# Shaping a nanobody against the edge of a thioredoxin

The surface this nanobody covers on Diabrotica thioredoxin spans an exposed strand, the neighbouring C-terminal helix and the loops around them. It mixes hydrophobic side chains with polar and acidic ones. All structures and binding outcomes here come from computation, not measurement.

Target: MLIEIENKADLQNRLKEAGDSLVILEFIASWCGPCKMIGPKVEQLAKRFQDILFFRIDVDEFEDISLQYEVTSMPTFVFMQNNETLETLIGANSEKLVQAVNTYYSLSD

Starting nanobody: DVQLVESGGGLVQPGGSLRLSCAASESIAEINYLAWYRQGPGEQRELVAVINSRGRAAYADSVKGRFTISRDNAKNMVYLLMSNLRPEDTAVYYCNRVQSDPWGQGTQVTVSS

A model of the two together, with the target as the first chain:
Amino acid sequence: MLIEIENKADLQNRLKEAGDSLVILEFIASWCGPCKMIGPKVEQLAKRFQDILFFRIDVDEFEDISLQYEVTSMPTFVFMQNNETLETLIGANSEKLVQAVNTYYSLSD
Amino acid sequence: DVQLVESGGGLVQPGGSLRLSCAASESIAEINYLAWYRQGPGEQRELVAVINSRGRAAYADSVKGRFTISRDNAKNMVYLLMSNLRPEDTAVYYCNRVQSDPWGQGTQVTVSS
Repeated sequence: MLIEIENKADLQNRLKEAGDSLVILEFIASWCGPCKMIGPKVEQLAKRFQDILFFRIDVDEFEDISLQYEVTSMPTFVFMQNNETLETLIGANSEKLVQAVNTYYSLSD
Repeated sequence: DVQLVESGGGLVQPGGSLRLSCAASESIAEINYLAWYRQGPGEQRELVAVINSRGRAAYADSVKGRFTISRDNAKNMVYLLMSNLRPEDTAVYYCNRVQSDPWGQGTQVTVSS
């Protein structure tokens, strides 16, 4: 399920409500070519894994969130579960993204 | 400051098996995620396996079906059972909490004929 984050309070509430669900924070920007390139793959994964929570965060609109997660390059994917970071993937590598999703999905439940 | 000490590495032939051990200086019962990582020569450290506090495990694709992570909270131990080892599994193996510093010295695994 893909959700566009509206503000920091929205993110905090959704992380609290996520429970044991795998959460993937996707940090993007409208000027980011690689973000546009990998976008269809992210949407495909969100449809395939309906119980994974994909949170899309625009770094230009939500600088405070991107600073909190120390995002310096886009796209950045932060894999989280139970309010802990499992791994951070930097860049638009579709193969690494799919591998990480499959790897951490088995920690769900 | 939790100290994690790896052991059990060694030289093994292709197809062989090893069990790595990780002894914690403090209770691991409240640690949600414990993991094994590895770093080959000139490579970045990569995740091998992770286990949560409920015993659920996940594996990198390269080791899935060959490696098994486990934890024994009563003994403050984490294990990695490696089977059907290949030359590409040669690395220093590290045990740690996910996304945590500092790192231990690791244990060398060398798979060579």

Numbering is sequential along each chain, not by an antibody scheme. In the starting model, the binder's CDR1 meets target residues Q81 to L86, CDR3 lies along the strand, and CDR2 covers the helix end. Each candidate modifies the baseline, meaning the best design so far.

## CDR2 and its neighbouring loops

What happens when CDR2 takes R54L and A57N?

Result: The pair is predicted to be neutral. Leucine cannot keep R54's salt bridge to target D20, binder R56 loses its hydrogen bonds to the target backbone, and N57 only grazes the helix, as alanine does. These polar links appear dispensable here, but the baseline stays.

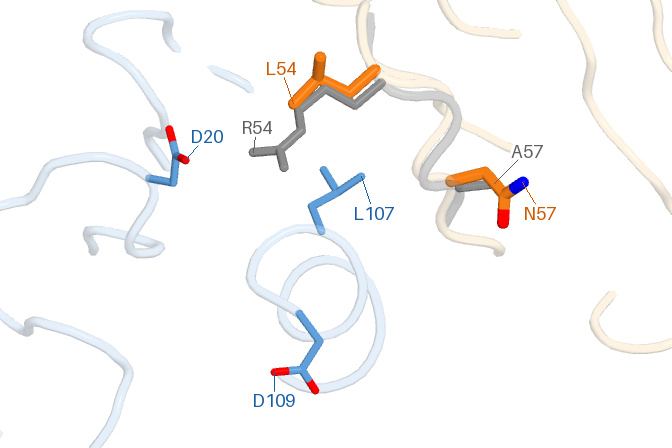
R54L and A57N near target D20, L107 and D109, with old side chains gray, new ones orange and target residues blue. In every panel, a dashed line is a polar contact in that particular model; some don't hold up in repeat predictions, and the text doesn't count them.

How do Y59Q in CDR2 and V98L in CDR3 fare?

Result: This candidate is a poorer predicted binder. In the baseline, Y59 skims target T103 and V98 skims E84 to L86. The candidate has no reliable placement, and such faint contacts do not explain why.

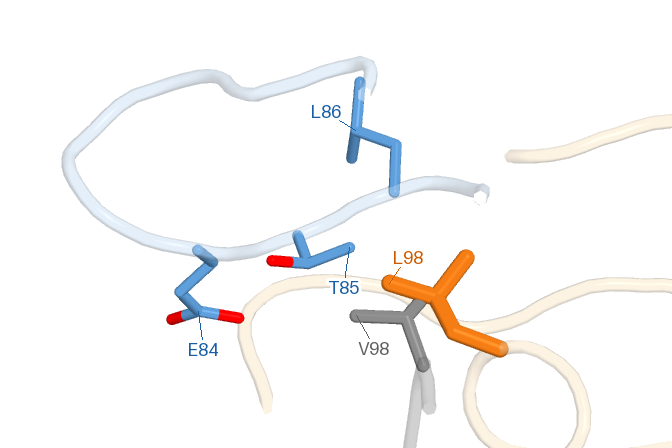
V98L beside target E84, T85 and L86.

What if Y59Q comes with R56W instead?

Result: The combination is predicted to be strongly deleterious. Binder R56 rests on target L107 and hydrogen-bonds to the backbone of S106 and S108. Tryptophan may lack the reach and flexibility for that job, though no dependable model of the complex emerges.

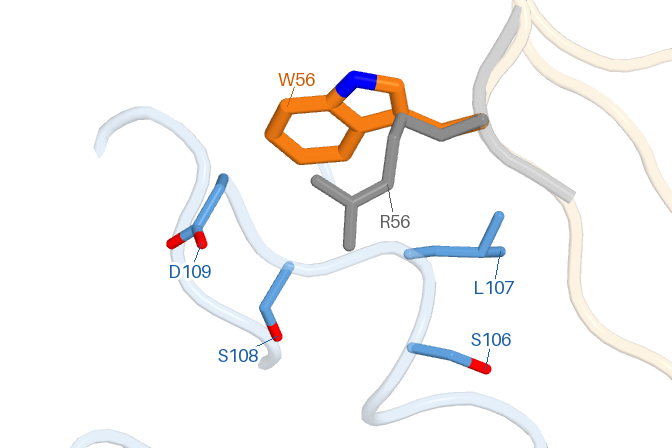
R56W, overlaid on the earlier design's pose, with target S106 to D109.

Can the arginine move along CDR2, through R56L and A58R?

Result: This is a much poorer predicted binder, with an uncertain position on the target. Leucine cannot donate R56's hydrogen bonds, while a long, charged side chain may fit badly where A58 sits against target T103 and L107.

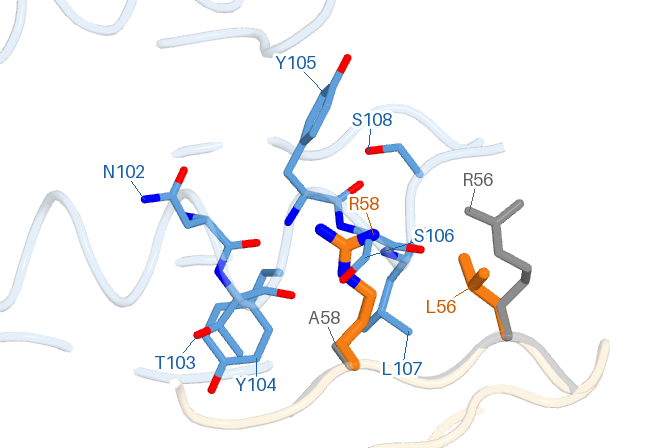
R56L and A58R, overlaid on the earlier design's pose, along target N102 to S108.

What about Y33W in CDR1 with A58G in CDR2?

Result: Together they are predicted to be highly deleterious. Binder Y33 hydrogen-bonds to target Q81 and N82 while lying against E84, L86 and L107. Tryptophan is larger and lacks the hydroxyl, and glycine removes A58's methyl from the helix face. With no trustworthy arrangement to inspect, the two effects cannot be separated.

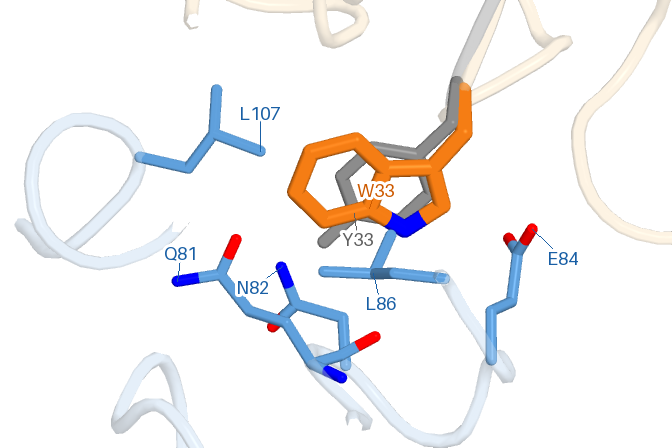
Y33W, overlaid on the earlier design's pose, among target Q81, N82, E84, L86 and L107.

## CDR3 on the strand, CDR2 on the helix

How does CDR3 respond to V98P and Q99M?

Result: The candidate is a much better predicted binder and becomes the baseline. Proline settles against target L86, which valine only brushes. Methionine gives up glutamine's hydrogen bond to the L86 backbone but still lies over target T85 and E87. Nonpolar packing and a stiffer loop may outweigh the lost bond, although neither substitution is tested alone.

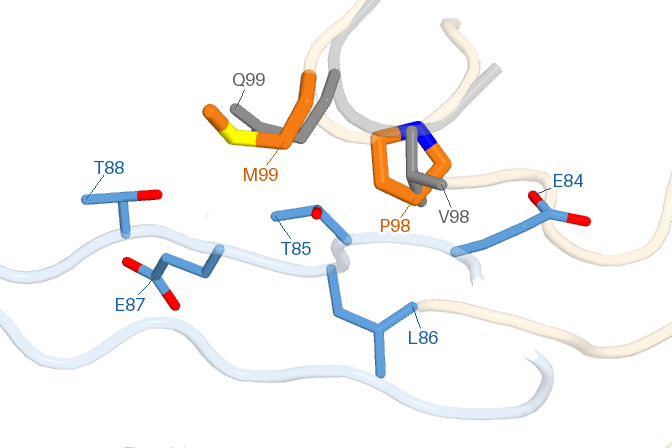
V98P and Q99M along target E84 to T88.

From there, what do A57F and M99D do?

Result: They are predicted to be strongly deleterious, and the binding mode becomes unclear. Aspartate replaces methionine's packing with a negative charge near target E87, a plausible repulsion. Phenylalanine also adds bulk where A57 just reaches target S106 and L107.

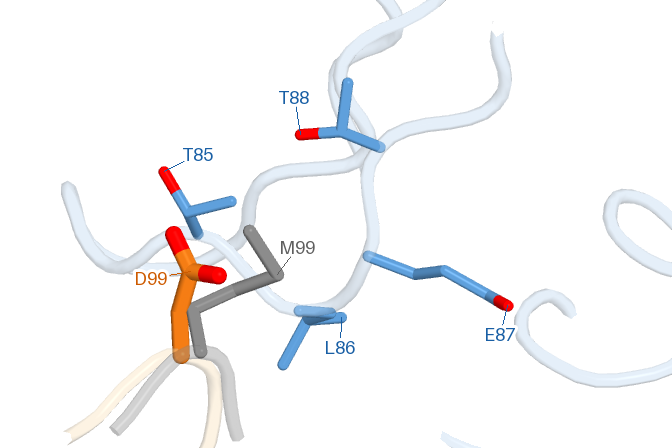
M99D beside target T85 to T88.

What follows from R56Y and A58S in CDR2?

Result: A much poorer predicted binder follows, without a settled position. Tyrosine may be unable to copy R56's reach to the target's S106 backbone, and serine puts a hydroxyl where alanine meets hydrophobic target L107.

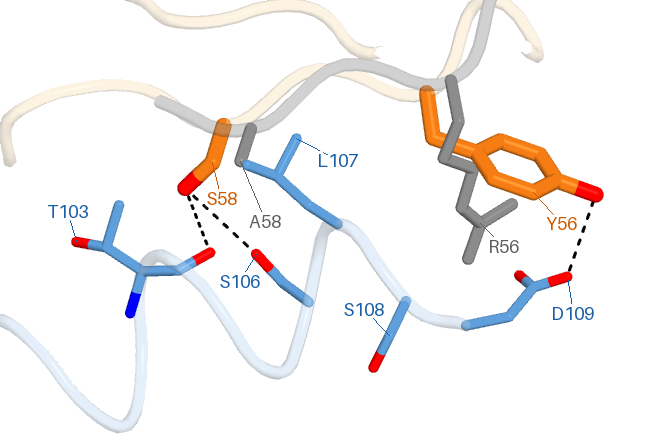
R56Y and A58S near target T103 and S106 to D109.

## The polar rim and the centre

What is the effect of N32R in CDR1 with Y59W in CDR2?

Result: The predicted effect is severely deleterious. R32 turns asparagine's hydrogen bond with target E84 into a salt bridge and also touches N82, while W59, like tyrosine, hardly meets T103. Binder R54 loses its bridge to target D20, but the first candidate tolerates that loss, so the contacts leave this drop unexplained.

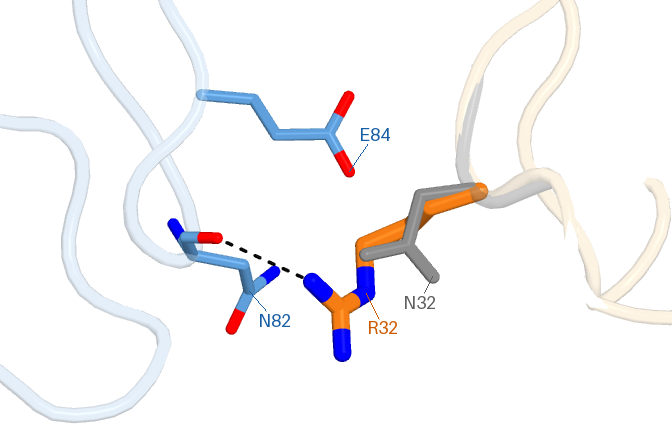
N32R with target N82 and E84.

And if Y33W is paired with R54K?

Result: This too is a far poorer predicted binder, and its placement is unreliable. Lysine keeps the charge that R54 offers target D20, so suspicion falls on replacing Y33, with its hydrogen bonds and close packing.

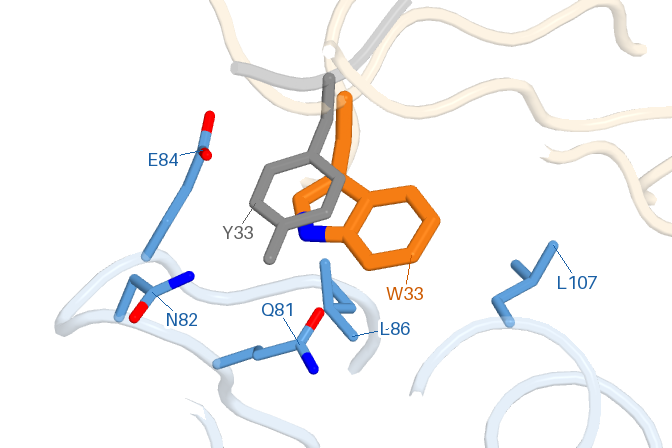
Y33W among target Q81, N82, E84, L86 and L107.

What happens when R54Q and R56L replace both CDR2 arginines?

Result: The exchange is predicted to be strongly deleterious, leaving no convincing complex. It removes the charge facing target D20 and the hydrogen-bond donor facing S106. Because R54L is tolerated earlier, R56 seems the likelier loss.

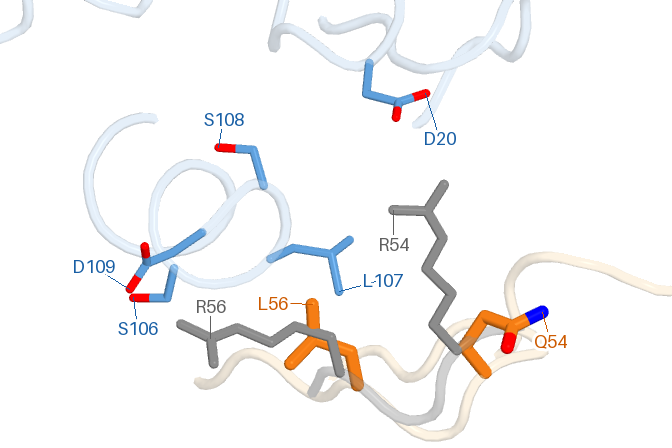
R54Q and R56L near target D20 and S106 to D109.

Where do Y33S and P98L lead?

Result: They give a much poorer predicted binder with no clear binding mode. Both original residues touch target L86. Serine keeps a hydroxyl but probably cannot span tyrosine's site, and leucine gives up proline's compact, rigid ring.

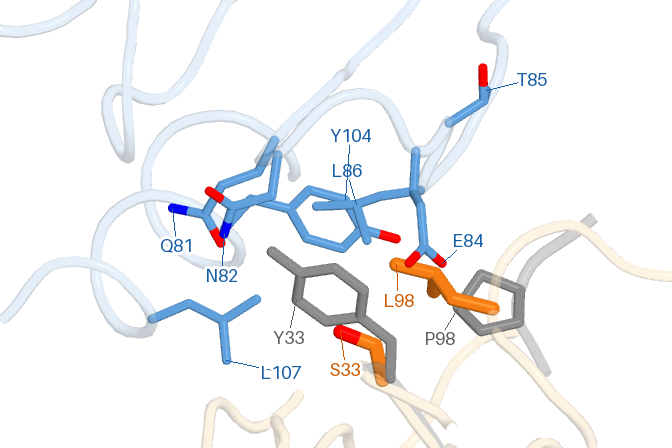
Y33S and P98L, overlaid on the earlier design's pose, near target Q81, N82, E84 to L86, Y104 and L107.

What do V50L and A58V do in CDR2?

Result: These larger side chains are predicted to be neutral, so the baseline stands. L50 keeps valine's contact with target L107, and V58 adds S106 to alanine's partners. Binder Y33 loses touch with L107, suggesting that the bulk redistributes packing more than it improves it.

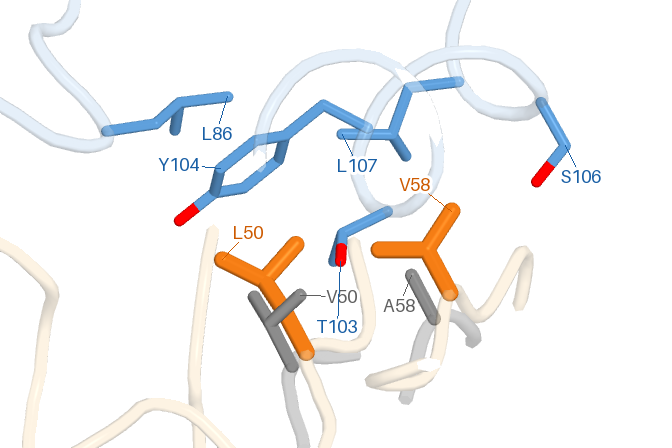
V50L and A58V near target L86, T103, Y104, S106 and L107.

How does CDR1 take N32K and Y33P?

Result: The pair is predicted to be highly deleterious, and the nanobody cannot be placed with assurance. Lysine could in principle pair with target E84, asparagine's partner. Proline, however, removes Y33's aromatic ring and hydroxyl and may distort the loop.

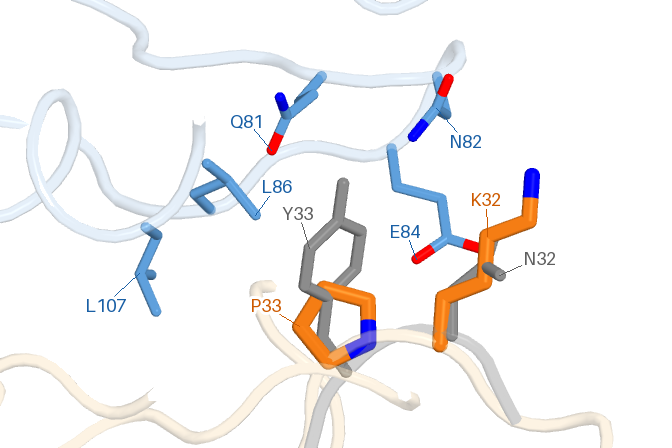
N32K and Y33P near target Q81, N82, E84, L86 and L107.

## CDR2 and CDR3 together

What comes of A58G in CDR2 with D101T in CDR3?

Result: This is a better predicted binder, and both substitutions carry forward. Glycine only grazes the helix that alanine presses on, yet other contacts appear. Binder V50 reaches target Y104, N52 hydrogen-bonds to the L107 backbone, and the Y59 backbone bonds to T103. Removing the methyl may let CDR2 sit closer, which also points to Y33W in the earlier pairing with A58G. Binder position 101 has no lasting contact either way, though shedding its negative charge could help near an acidic target.

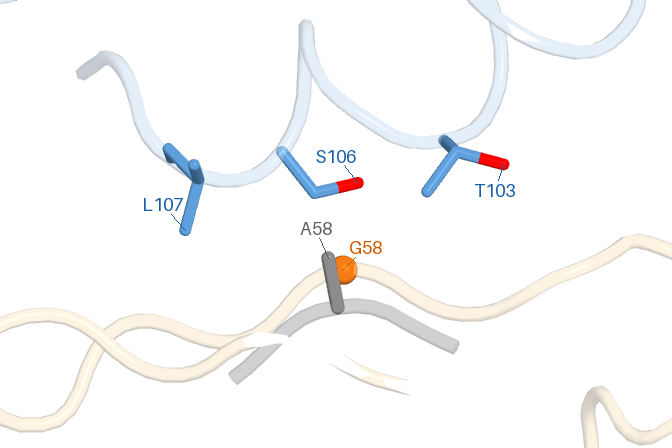
A58G facing target T103, S106 and L107.

What about Y59Q and M99Y on this baseline?

Result: They are predicted to be strongly deleterious, with the pose left in doubt. A rigid tyrosine may not follow target T85 to E87 as methionine does. Glutamine could keep Y59's backbone bond to target T103, but Y59Q accompanies a decline each time it appears, so it may contribute.

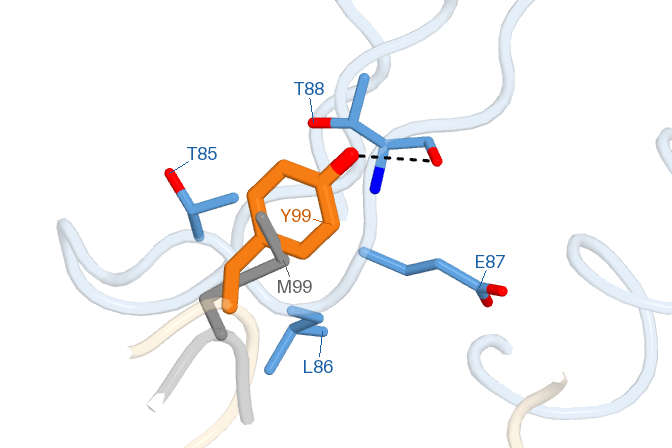
M99Y along target T85 to T88.

How do N52S in CDR2 and S100A in CDR3 compare?

Result: They are predicted to be beneficial and join the baseline. The shorter serine loses N52's hydrogen bond to the target's L107 backbone, and binder position 100 makes no persistent contact before or after. These local contacts do not account for the gain.

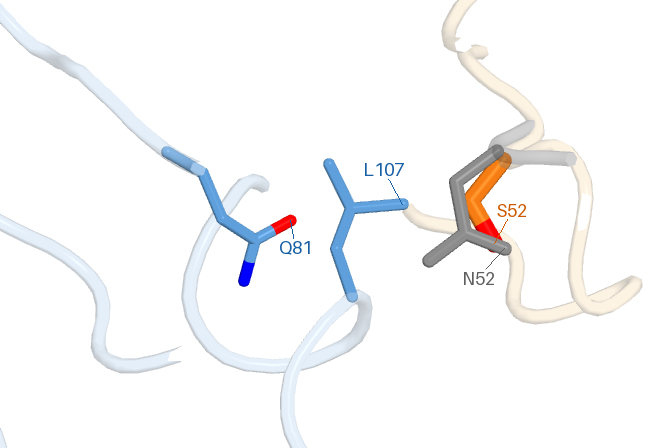
N52S near target Q81 and L107.

## The whole interface

The best design carries N52S, A58G, V98P, Q99M, S100A and D101T. It is a much better predicted binder than the start, with a confidently modelled interface.

Final nanobody: DVQLVESGGGLVQPGGSLRLSCAASESIAEINYLAWYRQGPGEQRELVAVISSRGRAGYADSVKGRFTISRDNAKNMVYLLMSNLRPEDTAVYYCNRPMATPWGQGTQVTVSS

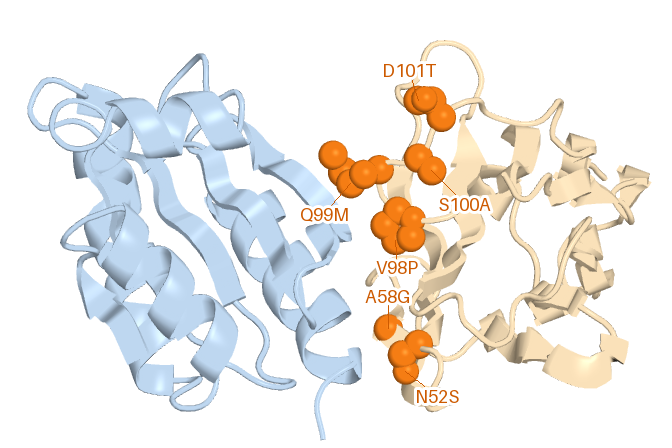
The final complex, with the target pale blue, the binder pale orange and side chains that differ from the start as orange spheres.

The predictions favor a nonpolar centre over target L86, Y104 and L107, edged with polar contacts. Binder Y33 supplies both, packing on the two leucines and hydrogen-bonding to target Q81 and N82. Binder L47 and V50 cover target Y104, while compact P98 and flexible, uncharged M99 follow the strand. Against the helix, the models favor a small residue at binder position 58, with the Y59 backbone bonded to target T103.

At the rim, binder N32 hydrogen-bonds to target E84, R54 and R56 both pair with D109, and R54 also bridges to D20. Of the two arginines, R56 appears harder to replace.

Since substitutions always come in pairs, the cautions are inferences. The predictions argue against replacing binder Y33, R56 or Y59, against leucine at 98, and against an acidic or aromatic residue at 99. They also give no reason to add bulk or salt bridges for their own sake.